# Side-chain changes in a minibinder against ATP synthase subunit delta

The target is ATP synthase subunit delta from Gammaproteobacteria.

Target sequence: MKKILEIYSKGLFSTLDESLCKEVLVLFGDLGSSNYETNLKSFFKNKTIDKNEKLRVLLELFAGNQALEAFAKTLSNNNRFELVPDIFNHFIGYAQKKQNNIPVKVAVNQNPSEEIKSRVEEFVKNNIGTSTPIKYEIRKNIMGGIILKYKDNEIDLSLDNRYNELKTMLAT

Starting binder: MSEEKKEILEELRKAFKKVPKEKKEGKPSYSQVFKVIRKMPSRDFRRLALIAFFKSSSPDEVDELIEELEEYLK

Co-folded model of the target and the binder:
């Protein structure tokens, strides 16, 4: 059971960009529940309900999201509508785990000192996530700064660091 | 709220309360609820009504979700 839920969750996640993933998480969060007696569960696990009716209902629920519409058709082709309630719950956990396992890449000119590591860890904790892994990379073409790369974003922490150092000097 | 929207919402409220729970096999009849939802002119409202129906497992949850739909239609 869990292995097949993982396969479907991984497959769906691979079709989504970050914006679409947020939309899917909201929808699945609204429908996902620890309540095992919901109408969602009863409808999709009911073997006497016509497969085409289940597909029609899912396509209406997913309308406007091409990735979800394609996913509904895949479930229909594989005769796996019984998995729908379980996939909604499993995908939420899968997507959250994947977001926490995407490392922050930190480019530095040379091996970072413990002071630099501490500043980077504090920044990541406060601005990205408390358990986000950090991976340091040495890029010799950097002019002594610290460049933080997370997903498709880059942040130059050396400007922030220099600003704080200057403010400290002026205070003394 | 238009008189048409009031009538559709009242039909939805009645349909939700009439959905029988399956006694032995857990096989409720959904056809009346889905017929009402399909009459709704707005895709967003049809989606919200589907979400409301699928989340519910008790009369109290259905009434609360119907109240949210009523507020949306104002």
């Amino acid at each position: 059971m869990k292995k097949i839920l993982e396969i479907y969750s991984k497959g769906l996640f691979s079709t989504l960009d970050e914006s679409l993933c947020k939309e899917v998480l909201v929808l699945f969060g609204d429908l996902g529940s620890s309540n095992y007696e919901t109408n969602l569960k009863s409808f999709f696990k009911n073997k006497t309900i016509d497969k085409n009716e289940k597909l029609r209902v899912l396509l209406e629920l997913f309308a406007g999201n091409q990735a979800l519409e394609a996913f509904a058709k895949t479930l229909s082709n594989n005769n796996r509508f019984e998995l729908v309630p379980d996939i909604f719950n499993h995908f939420i956990g899968y997507a959250q785990k994947k977001q926490n396992n995407i490392p922050v890449k930190v480019a530095v000119n040379q091996n970072p000192s413990e002071e630099i590591k501490s500043r980077v860890e504090e920044f990541v904790k406060n601005n990205i996530g408390t358990s986000t892994p950090i991976k340091y990379e040495i890029r010799k073409n950097i002019m002594g700064g610290i460049i933080l790369k997370y997903k498709d974003n880059e942040i130059d922490l050396s400007l922030d660091n220099r600003y704080n150092e200057l403010k400290t000097m002026l205070a003394t | 709220m238009s008189e048409e929207k009031k009538e559709i919402l009242e039909e939805l409220r009645k349909a939700f309360k009439k959905v029988p729970k399956e006694k032995k096999e857990g096989k409720p009849s959904y056809s009346q609820v889905f017929k009402v939802i399909r009459k709704m002119p707005s895709r967003d409202f049809r989606r919200l009504a589907l979400i409301a129906f699928f989340k519910s497992s008790s009369p109290d949850e259905v009434d609360e979700l119907i109240e949210e739909l009523e507020e949306y239609l104002k």

Every complex described here is a computed model, and every binding outcome is predicted from such models rather than measured.

## Trial 1: S57L

Binder S57 sits in a loop and hydrogen-bonds to target N35. With leucine there, the design scores below the start, which remains the running best. The model cannot place the variant reliably. A plausible cause is that leucine has no hydroxyl to offer the asparagine.

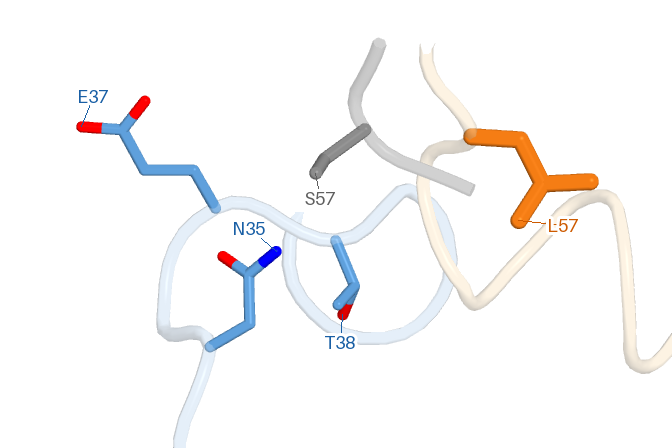
S57L overlaid on the earlier design's pose, with the old side chain gray, the new one orange and target N35, E37 and T38 blue. Each close-up shows one of several predicted models, with close polar atoms joined by dashes; the text goes by what most predictions agree on, which may be fewer bonds.

## Trial 2: F34Y and R47Y

In binder helix 2, F34 rests against target F43 and V57. Binder R47, in helix 3, touches target L61 and hydrogen-bonds to the backbone of L61 and A63. The double change ranks worse and is dropped. No dependable pose emerges; either a hydroxyl in a nonpolar contact or the loss of arginine's hydrogen bonds could be responsible.

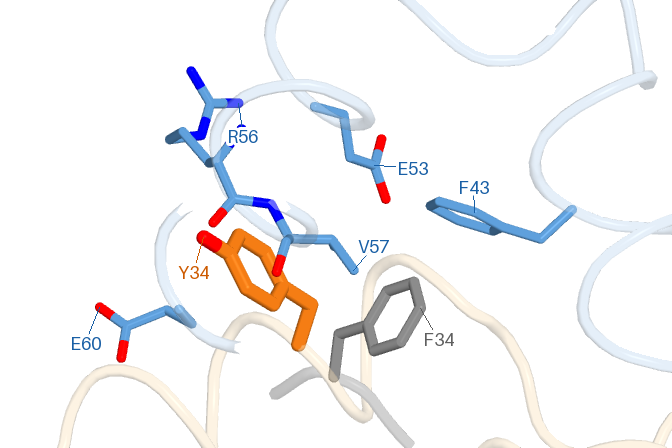
F34Y with target F43, E53, R56, V57 and E60.

## Trial 3: Y30L and K55R

Binder Y30 (helix 2) lies against target F43 and I49 and hydrogen-bonds to the F43 backbone, while binder K55 (helix 3) contacts target D30. The predicted effect is negative, so the start stays. The variant's placement is uncertain. Leucine lacks tyrosine's ring and hydroxyl, which may matter, but this trial cannot separate the two changes.

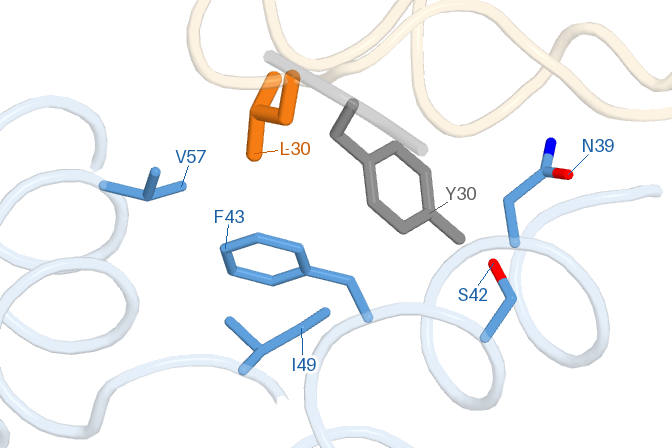
Y30L with target N39, S42, F43, I49 and V57.

## Trial 4: F54V

From binder helix 3, F54 reaches among target N39, L40, F43, F44 and V57, and its backbone hydrogen-bonds to that of L40. Valine is far inferior by the score and is discarded. The model settles on no convincing pose, probably because a short, branched side chain cannot fill this largely hydrophobic pocket.

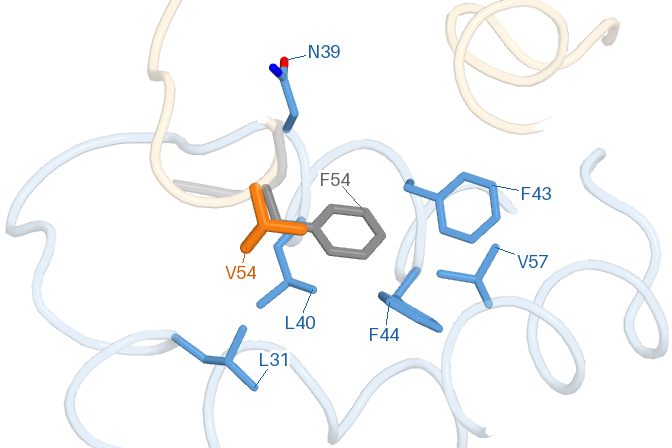
F54V with target L31, N39, L40, F43, F44 and V57.

## Trial 5: I51M and A52L

Both positions are in binder helix 3, where I51 touches target L27 and L31 and A52 has no consistent partner. The modelled interface improves, making this the running best. M51 keeps both leucine contacts and adds target D30, while binder L52 makes no lasting contact. Flexible methionine may fit this surface better, although an indirect contribution from L52 cannot be excluded.

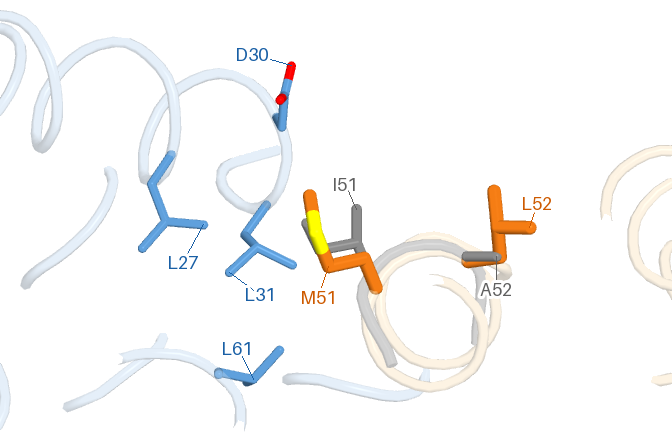
I51M and A52L with target L27, D30, L31 and L61.

## Trial 6: L50W and F54L

In helix 3 of the running best, L50 contacts target E60, and F54 contacts target L40, F43, F44, V57 and L61. The pair scores below that design and is not kept. W50 adds target V57. L54 retains the backbone bond to target L40 and gains L31, but loses F43 and V57. Losing the phenyl ring is a likely cost, though the tryptophan's own effect is unknown.

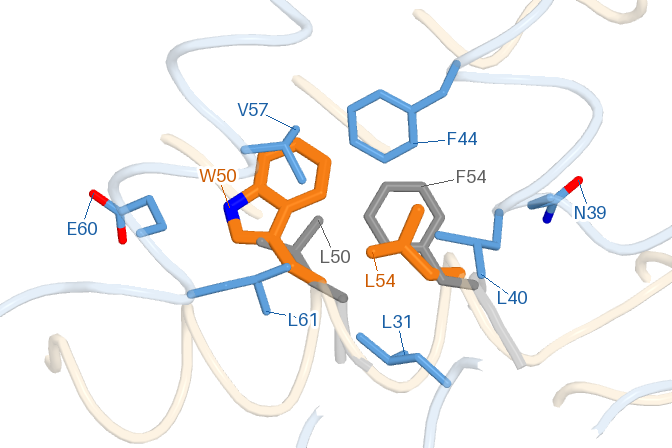
F54L and L50W with target L31, N39, L40, F44, V57, E60 and L61.

## Trial 7: F34W and R46K

Binder F34 leans on target F43 and V57, and binder R46 (helix 3) forms a salt bridge with target E60. The modelled interface deteriorates, and neither change carries forward. W34 meets target R56 and E60 instead, and K46 touches E60 without the salt bridge. The pose shifts, bringing binder Y30 against target E53 and V57, and binder M51 against target Y36. The bulky indole, the lost ion pair or both may be to blame.

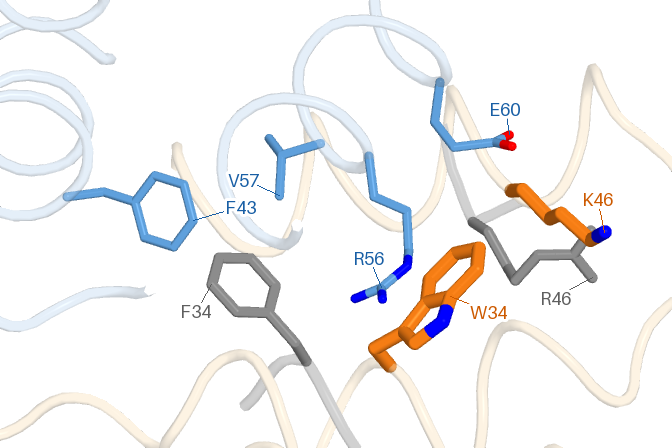
F34W and R46K with target F43, R56, V57 and E60.

## Trial 8: F34M

This time binder F34, the partner of target F43 and V57, changes alone. The variant ranks worse and is set aside. M34 holds no stable target contact, although binder M51 picks up target Y36. Hydrophobicity alone seems insufficient: this patch appears to suit phenylalanine's size and shape, consistent with the tyrosine and tryptophan trials.

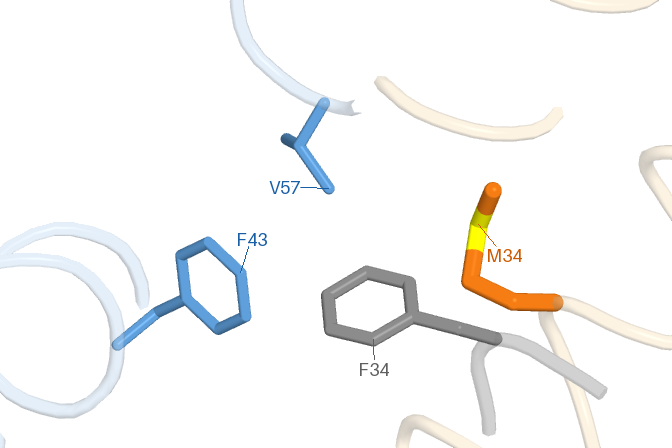
F34M with target F43 and V57.

## Trial 9: K55R and L65A

Binder K55 now only grazes target D30, L31 and T38, and binder L65, in helix 4, has no regular target contact. The result is far superior by the score and becomes the running best.

R55 lies against target N35 and Y36, while A65 stays out of the interface. Binder M51 and F54 also gain target Y36, and binder K21 reaches target N39. In exchange, M51 leaves target L31, and binder S56 loses its backbone bond to N39. Arginine's flat guanidinium group suits amide and aromatic neighbors, which could explain the gain, but A65 may contribute. In hindsight, Y30L looks the likelier liability in trial 3.

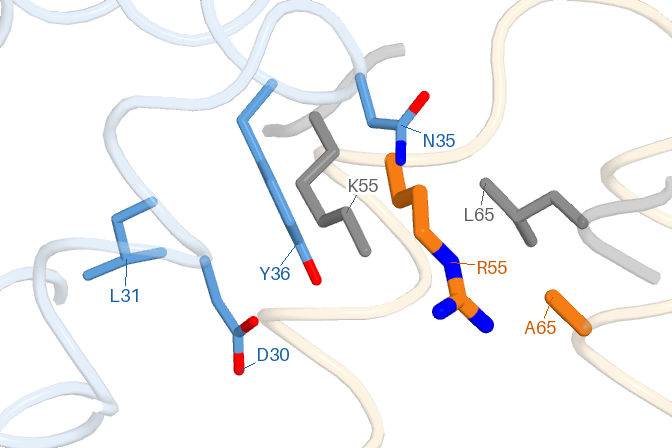
K55R and L65A with target D30, L31, N35 and Y36.

## Trial 10: K21F and R38L

Binder K21 (helix 1) touches target N39. Binder R38 (helix 2) makes a salt bridge with target E53, close to the like charge of target R56. Together the changes have a negative predicted effect and are dropped. F21 still touches N39, while L38 contacts target E60 and cannot form the bridge. Binder F54 also loses target Y36, and binder S57 loses a hydrogen bond to N39. The ion pair may be worth more than relief from the nearby repulsion.

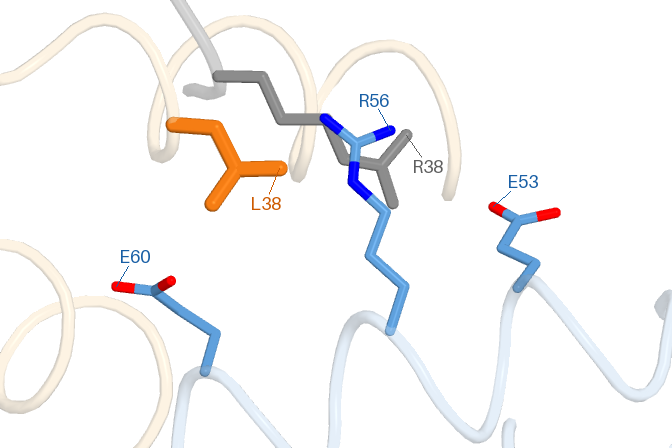
R38L with target E53, R56 and E60.

## Trial 11: K23I

K23, in binder helix 1, has no persistent contact with the target. Isoleucine scores above the running best and is carried forward. I23 settles against target S42, and binder S56 regains its backbone bond to target N39. The binder's K21 and M51 let go of target N39 and Y36, respectively. A compact nonpolar side chain probably sits on this edge more readily than a mobile, charged one.

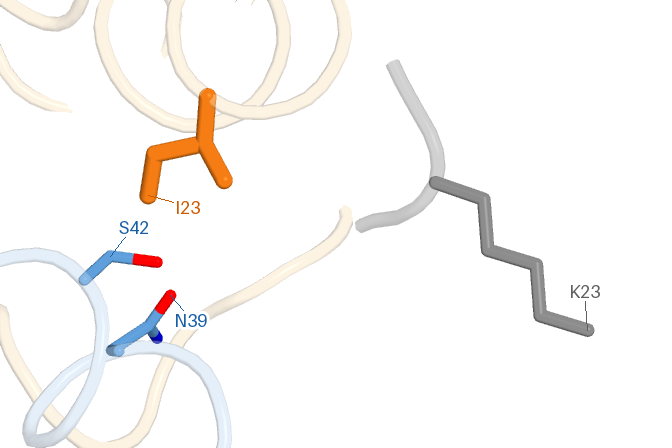
K23I with target N39 and S42, the old binder overlaid on the new pose.

## Trial 12: E10K and S42D

Neither binder E10 (helix 1) nor the binder's own S42 (a loop) engages the target steadily. The score is essentially unchanged, and the running best stands. The new residues also stay clear of the interface, which presumably explains why altering their charges matters so little.

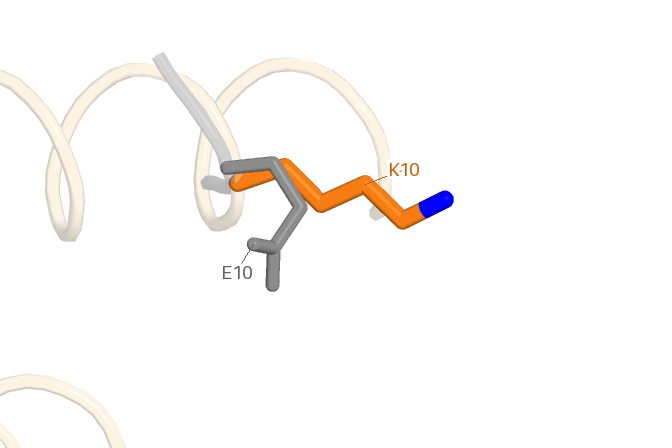
E10K, with no target residue near enough to draw.

## Trial 13: F54A

Binder F54 now nestles among target Y36, N39, L40, F43 and V57, with a backbone hydrogen bond to N39. Alanine ranks far worse and is rejected. As with valine, the model finds no trustworthy placement, suggesting that the accumulated changes cannot make up for an unfilled pocket.

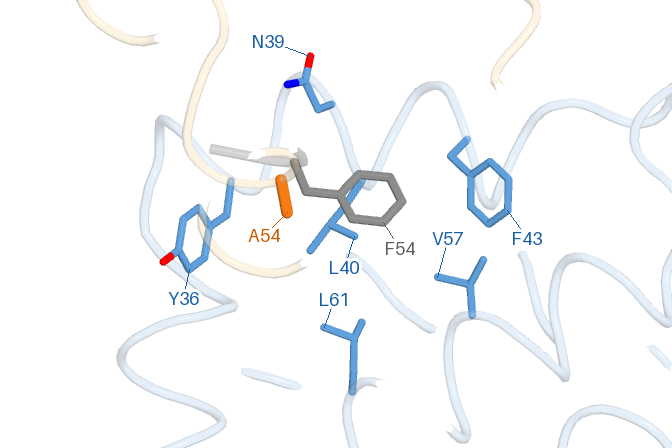
F54A with target Y36, N39, L40, F43, V57 and L61.

## Trial 14: F54L

The same binder ring, spanning target Y36, F43 and V57 among others, becomes leucine with no accompanying change. It scores far below the running best, so F54 stays. L54 touches target L40 and L61 and makes backbone bonds to N39 and L40. Binder Y30 gains a hydrogen bond to target S42, and binder L50 gains target V57 and L61, but binder I23 and R55 lose their partners. Leucine apparently cannot replace the ring, which may also help position the surrounding contacts.

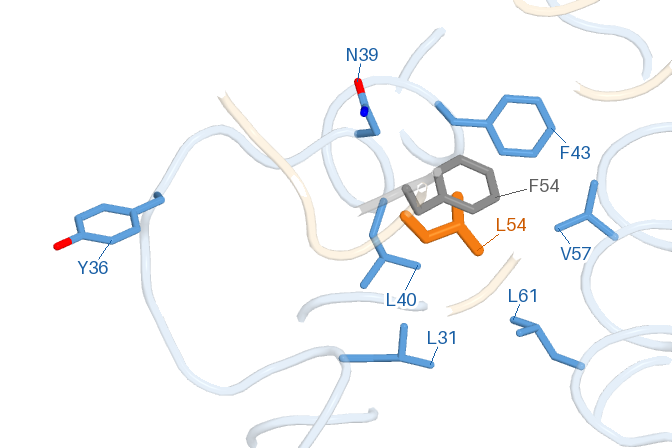
F54L with target L31, Y36, N39, L40, F43, V57 and L61.

## Trial 15: I23Q and R55K

Binder I23 contacts target S42, and binder R55 contacts target N35 and Y36. This variant is inferior by the score and is not adopted. Q23 merely brushes target N39 and S42, whereas K55 keeps both of arginine's partners. Weaker packing at position 23 is the more visible explanation, though lysine may also make the same contacts less well.

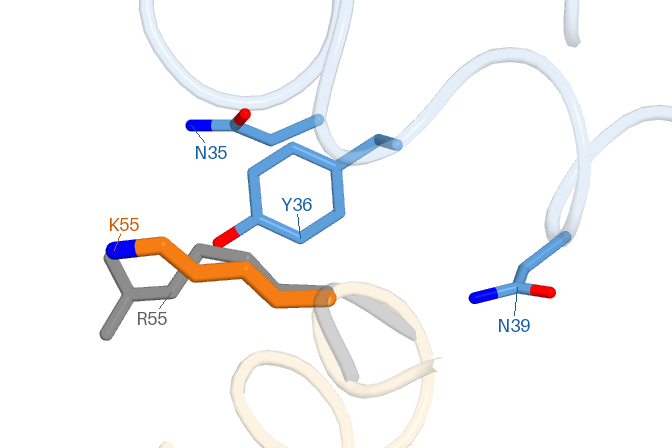
R55K with target N35, Y36 and N39.

## Trial 16: R38N and M51Y

Binder R38 pairs with target E53, and binder M51 touches target L31 in the running best. The modelled interface deteriorates sharply, and both changes are discarded. N38 loses the salt bridge and only skims target R56. Y51 contacts target L27 and L31 and hydrogen-bonds to D30.

Elsewhere, binder L50 gains target L61 and binder F53 gains target N39. However, binder F54 loses target Y36 and its backbone bond to N39, and binder R55 loses target N35. The missing bridge and a disturbance from the larger tyrosine could each outweigh the new contacts.

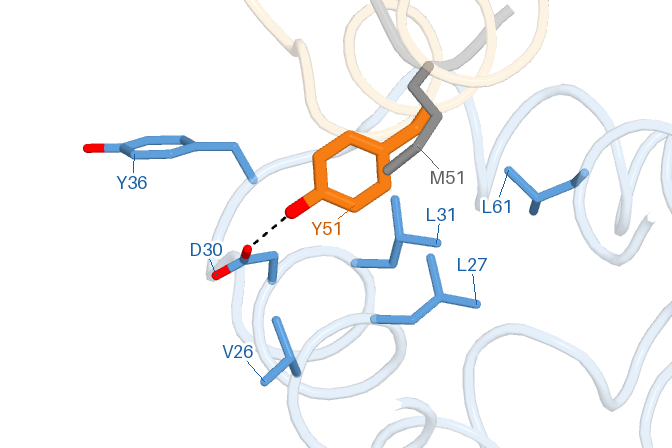
M51Y with target V26, L27, D30, L31, Y36 and L61.

## The final design and what the target wants

The overall best is the design from trial 11, carrying K23I, I51M, A52L, K55R and L65A. It ranks far better than the start, and its interface is predicted with confidence.

Final binder: MSEEKKEILEELRKAFKKVPKEIKEGKPSYSQVFKVIRKMPSRDFRRLALMLFFRSSSPDEVDEAIEELEEYLK

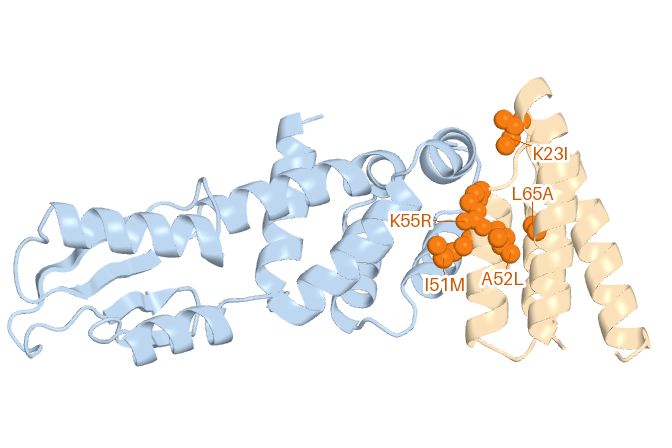
The final complex, with the target pale blue, the binder pale orange and side chains that differ from the start as orange spheres.

The predictions favor phenylalanines at binder positions 54 and 34, both against the hydrophobic patch around target F43 and V57. Single changes support these two, along with isoleucine at binder position 23 beside target S42.

Paired changes give more tentative support to binder Y30 against target F43 and I49, a flexible M51 against target L31, and R55 along target N35 and Y36. The same holds for binder R38 and R46, which form salt bridges with target E53 and E60, and binder R47 beside target L61. In the binder loop, S56 and S57 hydrogen-bond to target N39, and the small, polar serine is preferred to leucine at 57.

The predictions argue most strongly against shrinking binder F54. They also disfavor replacing F34 or giving up either salt bridge, even when the substitute makes new contacts elsewhere.